An arginine stands on a helix of our target, a hemoglobin-like flavoprotein, bringing a positive charge to a site rich in leucines and aromatic rings.

The target: MTINPVLIKSSFAALEPHGPEVAAYFYRHLFEHNPGVRSLFAEHLGEQQDRLWSALGALVTHLEDTETVVGLLQELGRRHAGYGALPAHFPAVGASLLAALRHFAGEEWTPETEASWTAVYGVVAETMGQALAETSG

The starting design, a helical minibinder of 92 residues: SEYERRYAGYPPKTRRELIRYSENIDYIAEQIRKIEKRIRKVEKKVRKLKKKGKKGKKLREAEERLEALLIASAMYYANLFANEFLRVMASQ

In silico complex, binder last:
Amino acid sequence: MTINPVLIKSSFAALEPHGPEVAAYFYRHLFEHNPGVRSLFAEHLGEQQDRLWSALGALVTHLEDTETVVGLLQELGRRHAGYGALPAHFPAVGASLLAALRHFAGEEWTPETEASWTAVYGVVAETMGQALAETSG
Amino acid sequence: SEYERRYAGYPPKTRRELIRYSENIDYIAEQIRKIEKRIRKVEKKVRKLKKKGKKGKKLREAEERLEALLIASAMYYANLFANEFLRVMASQ
């Protein structure tokens, strides 16, 4: 599965007018599909929603600079290596993110677009997970 | 604040962004610490229930709570990395 930067950037551009709504939908979907999670979060999630959306936008902006993005993800994972491997439940987070993107992209969300976003999420999770698993190194 | 001094060499807009990312990172790291402590407690409860041979409601409820904590932990890690990513990008 390869990342198609054209599909990622074009679908993200269609999503940008809905940015705050996409992030809110993501959290709602996560809580609805994973009972008991909501009570484990602080009531003031708005700022974290905005930051998650902004980070996604920054990733999309630098998507074609693969060496820089992967290197940055590796360094971030190594800096936080004390946290161990990426939590086994990170796929549930990704599922809710994809659901939010699909919902707001509408009919422009093709199987190819979904495959590309799934691949982006997979690369990010795998790169950071490998770096988190490395001992101080 | 400490971050005001740390980022004093940056343009005002960039300095403001770096401060917010750094404060978010501190907050999220504390939430991760709290959740991991709760995860350890619930894992211990699950092991105790399994050791006693308990099946049914009590074990199921403990396992569901552990599942929720692990998903919440994953979400906090995602937010942590998002803020770290933004901080690094803003500092370049």

Every structure here comes from a model, and every effect on binding is predicted from those structures, with nothing measured. Each design makes substitutions in the best binder so far, which we call the reference.

What happens if we change Ala72 to Lys and Glu84 to Asn, both on the binder's third helix? Predicted binding is weaker. Lys72 adds a hydrogen bond to the backbone of target Leu40, and Asn84 keeps the bond to target His80. Elsewhere, though, a salt bridge to target Glu47 and a hydrogen bond to target Tyr27 disappear, which may outweigh the gain.

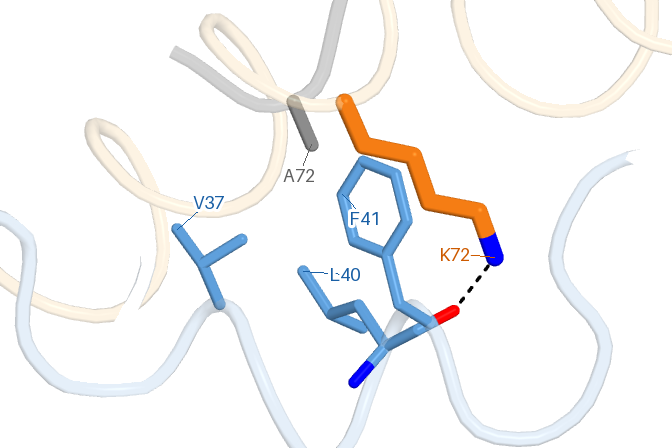
Ala72 to Lys, with the old side chain gray, the new one orange, and target Val37, Leu40 and Phe41 blue. Each close-up shows one of several predicted models, with close polar atoms joined by dashes; some don't hold up in repeat predictions, and the text doesn't count them.

How about Asn79 to Asp, on the same helix? The calculation favors it, and it becomes the reference. The side chain trades its hydrogen bond to target Tyr27 for one to target Gln48 and a salt bridge with target Arg51, which binder Asn83 now also bonds. Pairing opposite charges probably explains the gain.

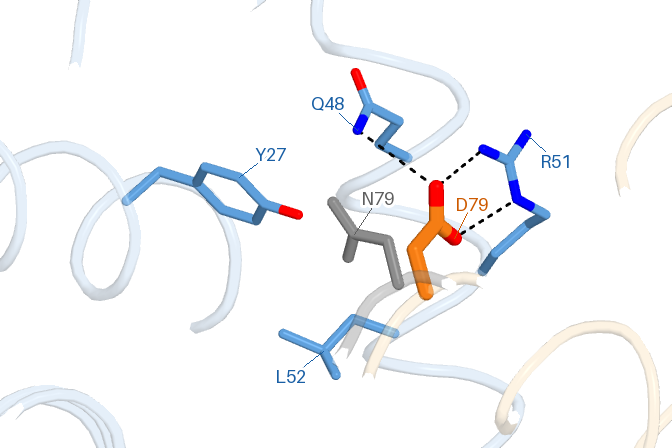
Asn79 to Asp, with target Tyr27, Gln48 and Arg51.

What does Ala82 to Tyr do, one turn along? The design is far less likely to bind, by the model. Alanine only grazes target Arg51 and Ala55, and with tyrosine the binder cannot be placed reliably. Crowding is plausible, but there are no dependable contacts to inspect.

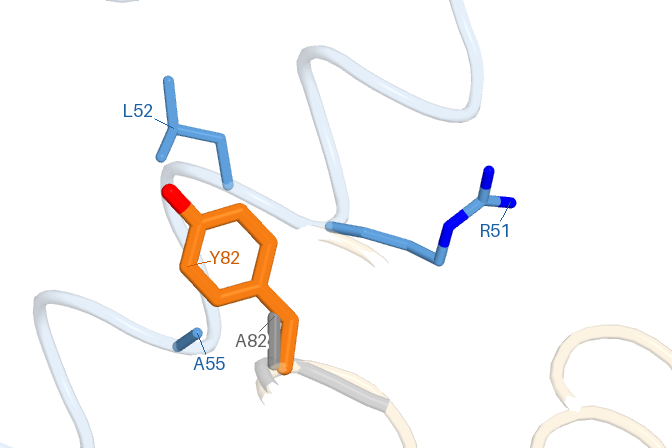
Ala82 to Tyr, with target Arg51, Leu52 and Ala55.

And Ala82 to Phe, together with Leu86 to Ala? Computed binding goes down. Phe82 reaches target Leu52, Ala55, Leu56 and Leu59, but Ala86 gives up leucine's packing against target Arg51, Ser54 and Ala55, and binder Asp79 loses target Gln48. Either substitution could be responsible.

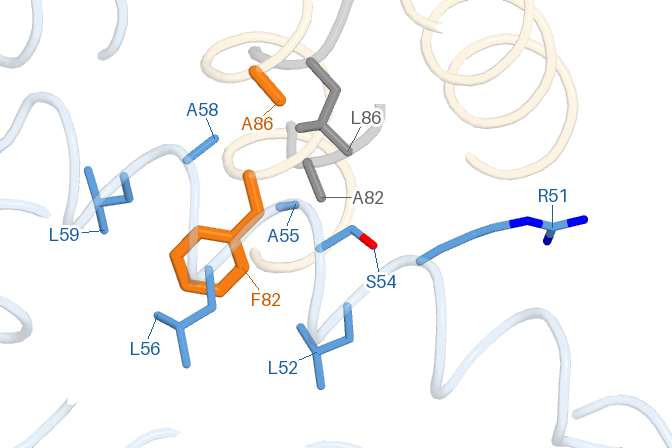
Ala82 to Phe and Leu86 to Ala, with target Arg51, Leu52, Ala55 and Leu59.

What follows from Phe81 to Tyr, which adds a hydroxyl? Predicted binding is about the same, so the reference stands. Both rings lie against target Leu76 and Met128, and tyrosine exchanges target Gly77 and Leu132 for His80, apparently an even trade.

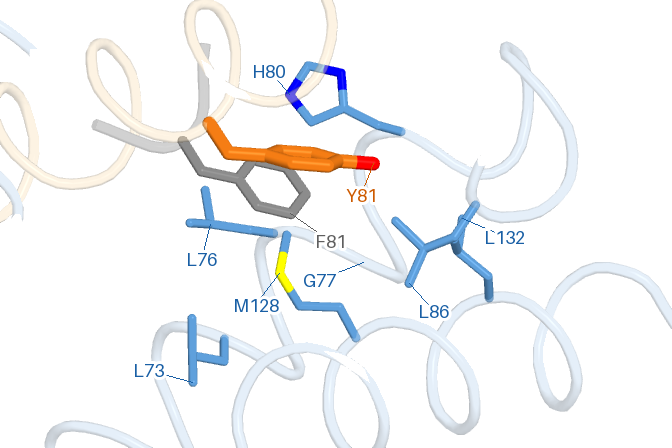
Phe81 to Tyr, with target Leu76, His80, Met128 and Leu132.

Suppose we change Leu86 to Glu? The modelled interaction gets much weaker. Glutamate makes a hydrogen bond to target Ser54, but leucine's packing is gone, as is the bond from binder Asp79 to target Gln48. A polar contact seems a poor replacement for nonpolar cover here.

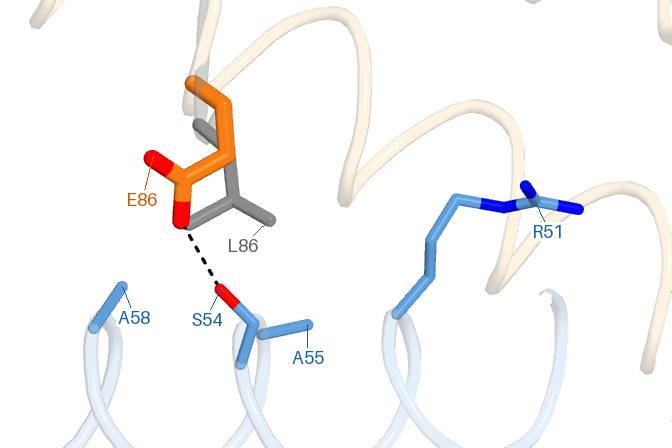
Leu86 to Glu, with target Arg51, Ser54 and Ala55.

What of Ile71 to Asn with Ala74 to Met, earlier in the helix? The calculation disfavors the pair. Isoleucine touches target Leu30, Asn34, Val37 and His89, whereas polar asparagine keeps only Leu30. Position 74 leaves target Phe90 for Leu30, His89 and Ala92. The whole binder shifts, suggesting that the new shapes fit this patch less well.

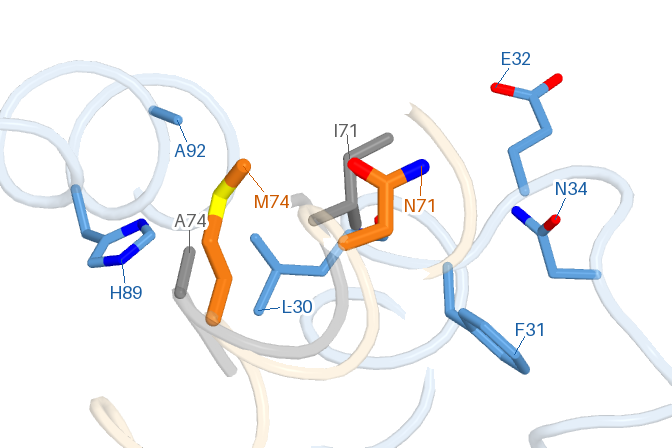
Ile71 to Asn and Ala74 to Met, with the old binder laid onto the new pose beside target Leu30, Asn34, His89 and Ala92.

How does Asn24 to Asp fare, on the binder's second helix? Computed binding goes up, giving a new reference. Asparagine scarcely reaches target Arg51, while aspartate forms a salt bridge with it. Binder Asp79 gives up its own bridge and bonds to target Tyr27, so the benefit may come from satisfying both partners at once.

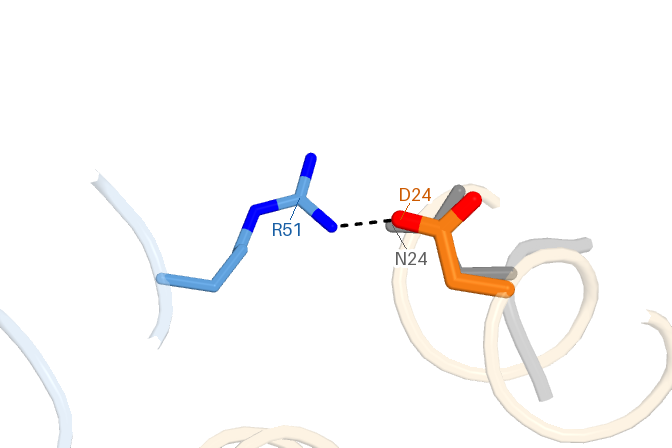
Asn24 to Asp, with target Arg51.

Back on the third helix, what about Met75 to Trp with Leu80 to Ser? Predicted binding is much weaker. Tryptophan meets the same target residues as methionine (Phe26, Tyr27, Leu30, Phe41 and Val93), and serine stays against target His80, adding a hydrogen bond. Binder Asp79 loses target Tyr27, but the contacts hardly explain so large a drop. The rigid tryptophan may crowd its pocket.

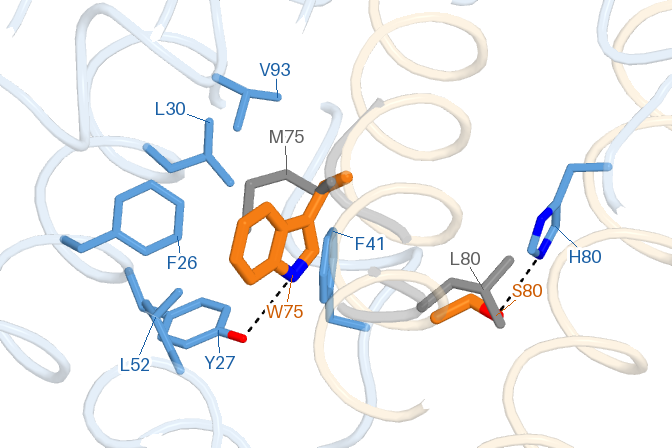
Met75 to Trp and Leu80 to Ser, with target Phe26, Tyr27, Phe41 and His80.

What do you expect from Ala78 to Leu and Met89 to Leu? The modelled interaction gets stronger, and both enter the reference. Ala78 has no lasting partner, whereas Leu78 nestles against target Phe26, Leu52 and Phe90. Leu89 keeps target His62 and adds Thr68. Filling nonpolar space is a likely reason, though we cannot divide the credit.

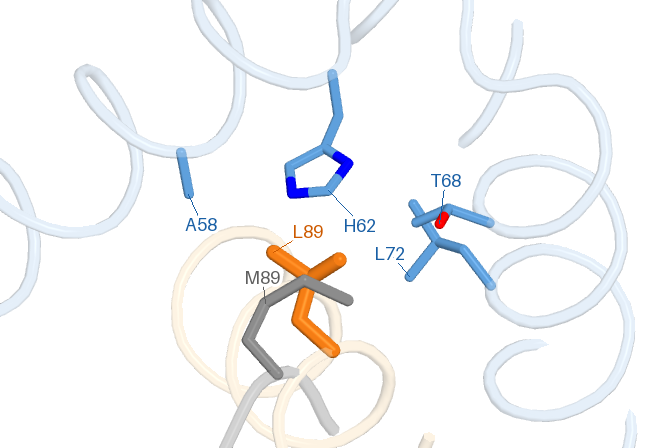
Met89 to Leu, with target His62, Thr68 and Leu72.

Where do Leu70 to Tyr and Tyr77 to Ile take us? Computed binding holds about level, and neither is kept. Position 70 still rests on target His89. Ile77 retains target Tyr83, Leu86 and Leu132 while swapping Pro87 and Met128 for Phe90, so this patch seems to accept different hydrophobic shapes.

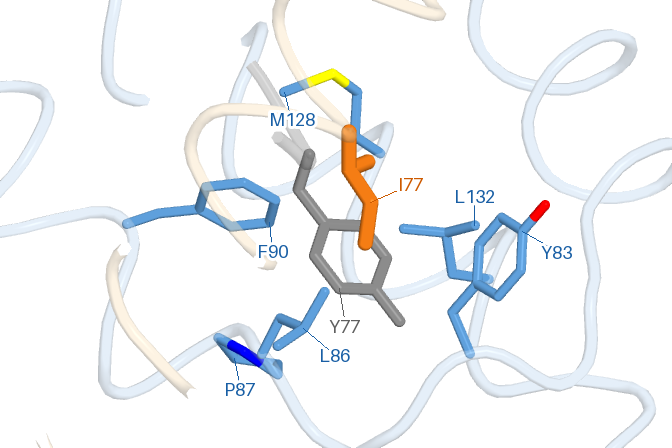
Tyr77 to Ile, with target Tyr83, Leu86, Phe90 and Leu132.

What if we combine Ala72 to Ile with Leu89 to Thr? By the model, this design is less likely to bind. Ile72 exchanges target Phe41 for Val37, and the shorter Thr89 loses target Thr68. Binder Leu69 and Tyr76 both let go of target Leu40, perhaps because extra bulk at position 72 disturbs its neighbors.

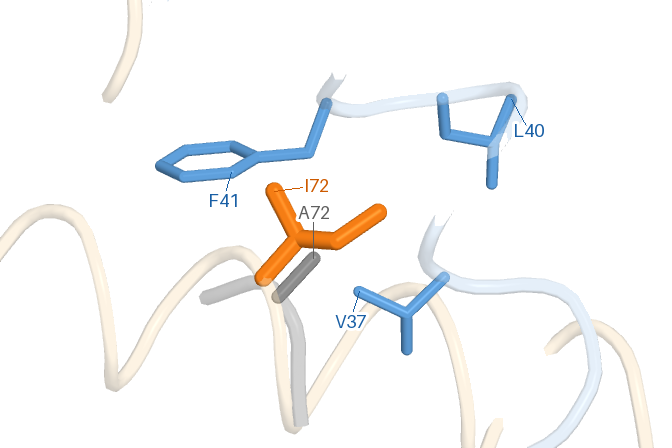
Ala72 to Ile, with target Val37, Leu40 and Phe41.

How does the model respond to Tyr77 to Phe? Predicted binding is essentially unchanged, and tyrosine stays. Either ring contacts target Tyr83, Leu86, Pro87, Met128 and Leu132, which suggests that the hydroxyl contributes little.

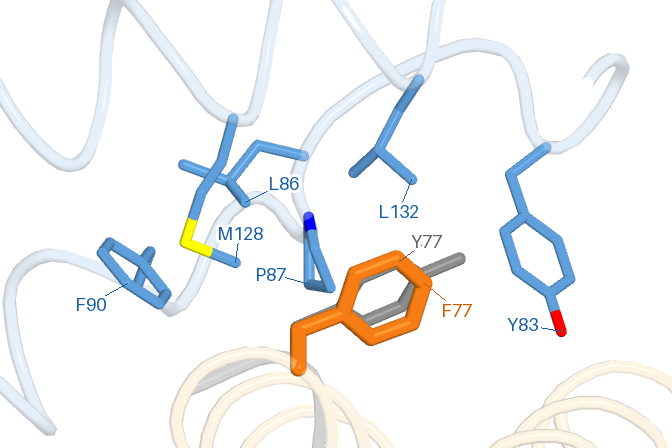
Tyr77 to Phe, with target Tyr83, Pro87, Met128 and Leu132.

And to Ser73 to Arg? The calculation has no clear preference, so serine remains. Arginine leans on target Pro87, which serine only brushes, but finds no partner for its charge.

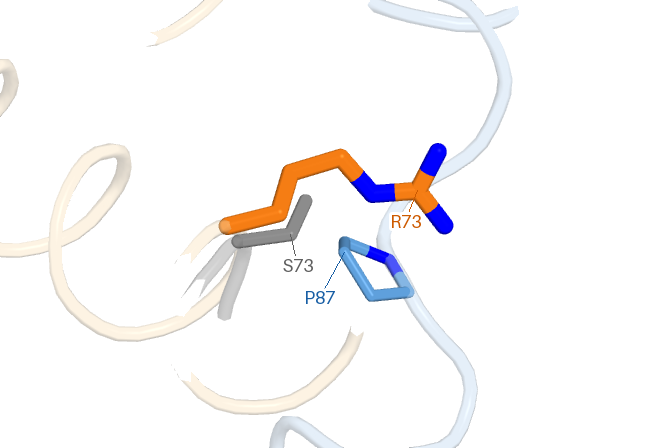
Ser73 to Arg, with target Pro87.

What comes of Tyr27 to Gln, on the binder's second helix, with Met75 to Ala on its third? Predicted binding is stronger, and this becomes the reference. Binder position 27 has no stable contact before or after. Ala75 largely vacates methionine's pocket, just skimming target Leu30, Phe41 and Val93. Lost contacts do not explain a gain; relief of crowding near binder Leu78 is possible, but neither substitution is tested alone.

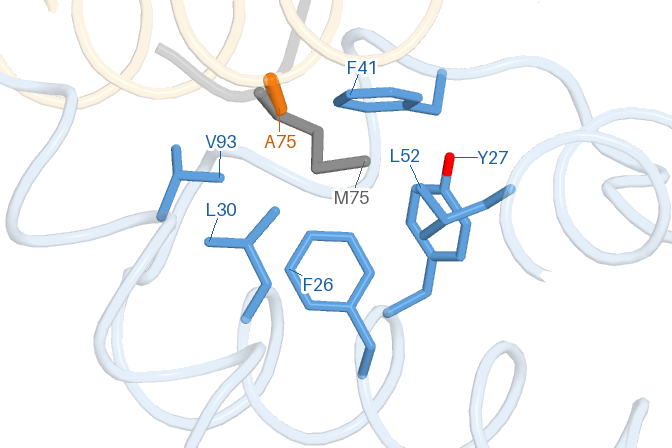
Met75 to Ala, with target Phe26, Leu30, Phe41 and Val93.

What is the effect of Leu86 to Arg? Computed binding goes down. Arginine keeps target Ser54 and Ala55 but loses leucine's contact with target Arg51, and the salt bridge from binder Arg20 to target Glu47 breaks. As with glutamate, a charged group seems to suit this spot less than a nonpolar one.

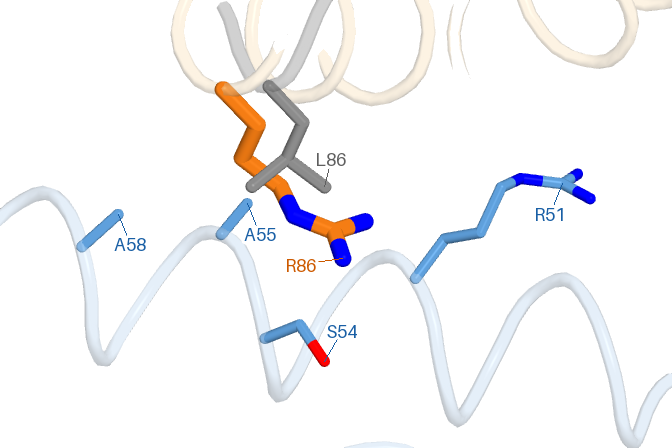
Leu86 to Arg, with target Arg51, Ser54 and Ala55.

The best design overall thus carries Asn24 to Asp, Tyr27 to Gln, Met75 to Ala, Ala78 to Leu, Asn79 to Asp and Met89 to Leu. Its predicted binding is far stronger than that of the starting design, and its interface is modelled with confidence.

Its sequence: SEYERRYAGYPPKTRRELIRYSEDIDQIAEQIRKIEKRIRKVEKKVRKLKKKGKKGKKLREAEERLEALLIASAAYYLDLFANEFLRVLASQ

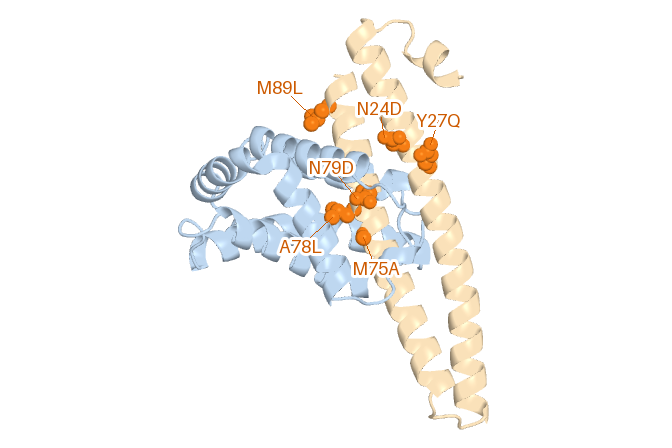
The final complex, with the target pale blue, the binder pale orange, and side chains that differ from the start as orange spheres.

So what does this target want? The predictions favor a helix with a hydrophobic face: binder Ile71 against target Val37 and His89, Leu78 against target Leu52 and Val93, a ring at 81 against target Leu76 and Met128, Phe85 against target Leu59 and Leu72, and Leu86 across target Arg51, Ser54 and Ala55. They also favor aspartates at binder positions 24 and 79, facing target Arg51 and Tyr27. Binder position 77 accepts several large, mostly nonpolar side chains.

The predictions argue against either charge at binder position 86 and against an aromatic ring at 82. More tentatively, since the evidence comes from paired substitutions, they favor keeping binder position 71 nonpolar and positions 72, 74 and 75 small.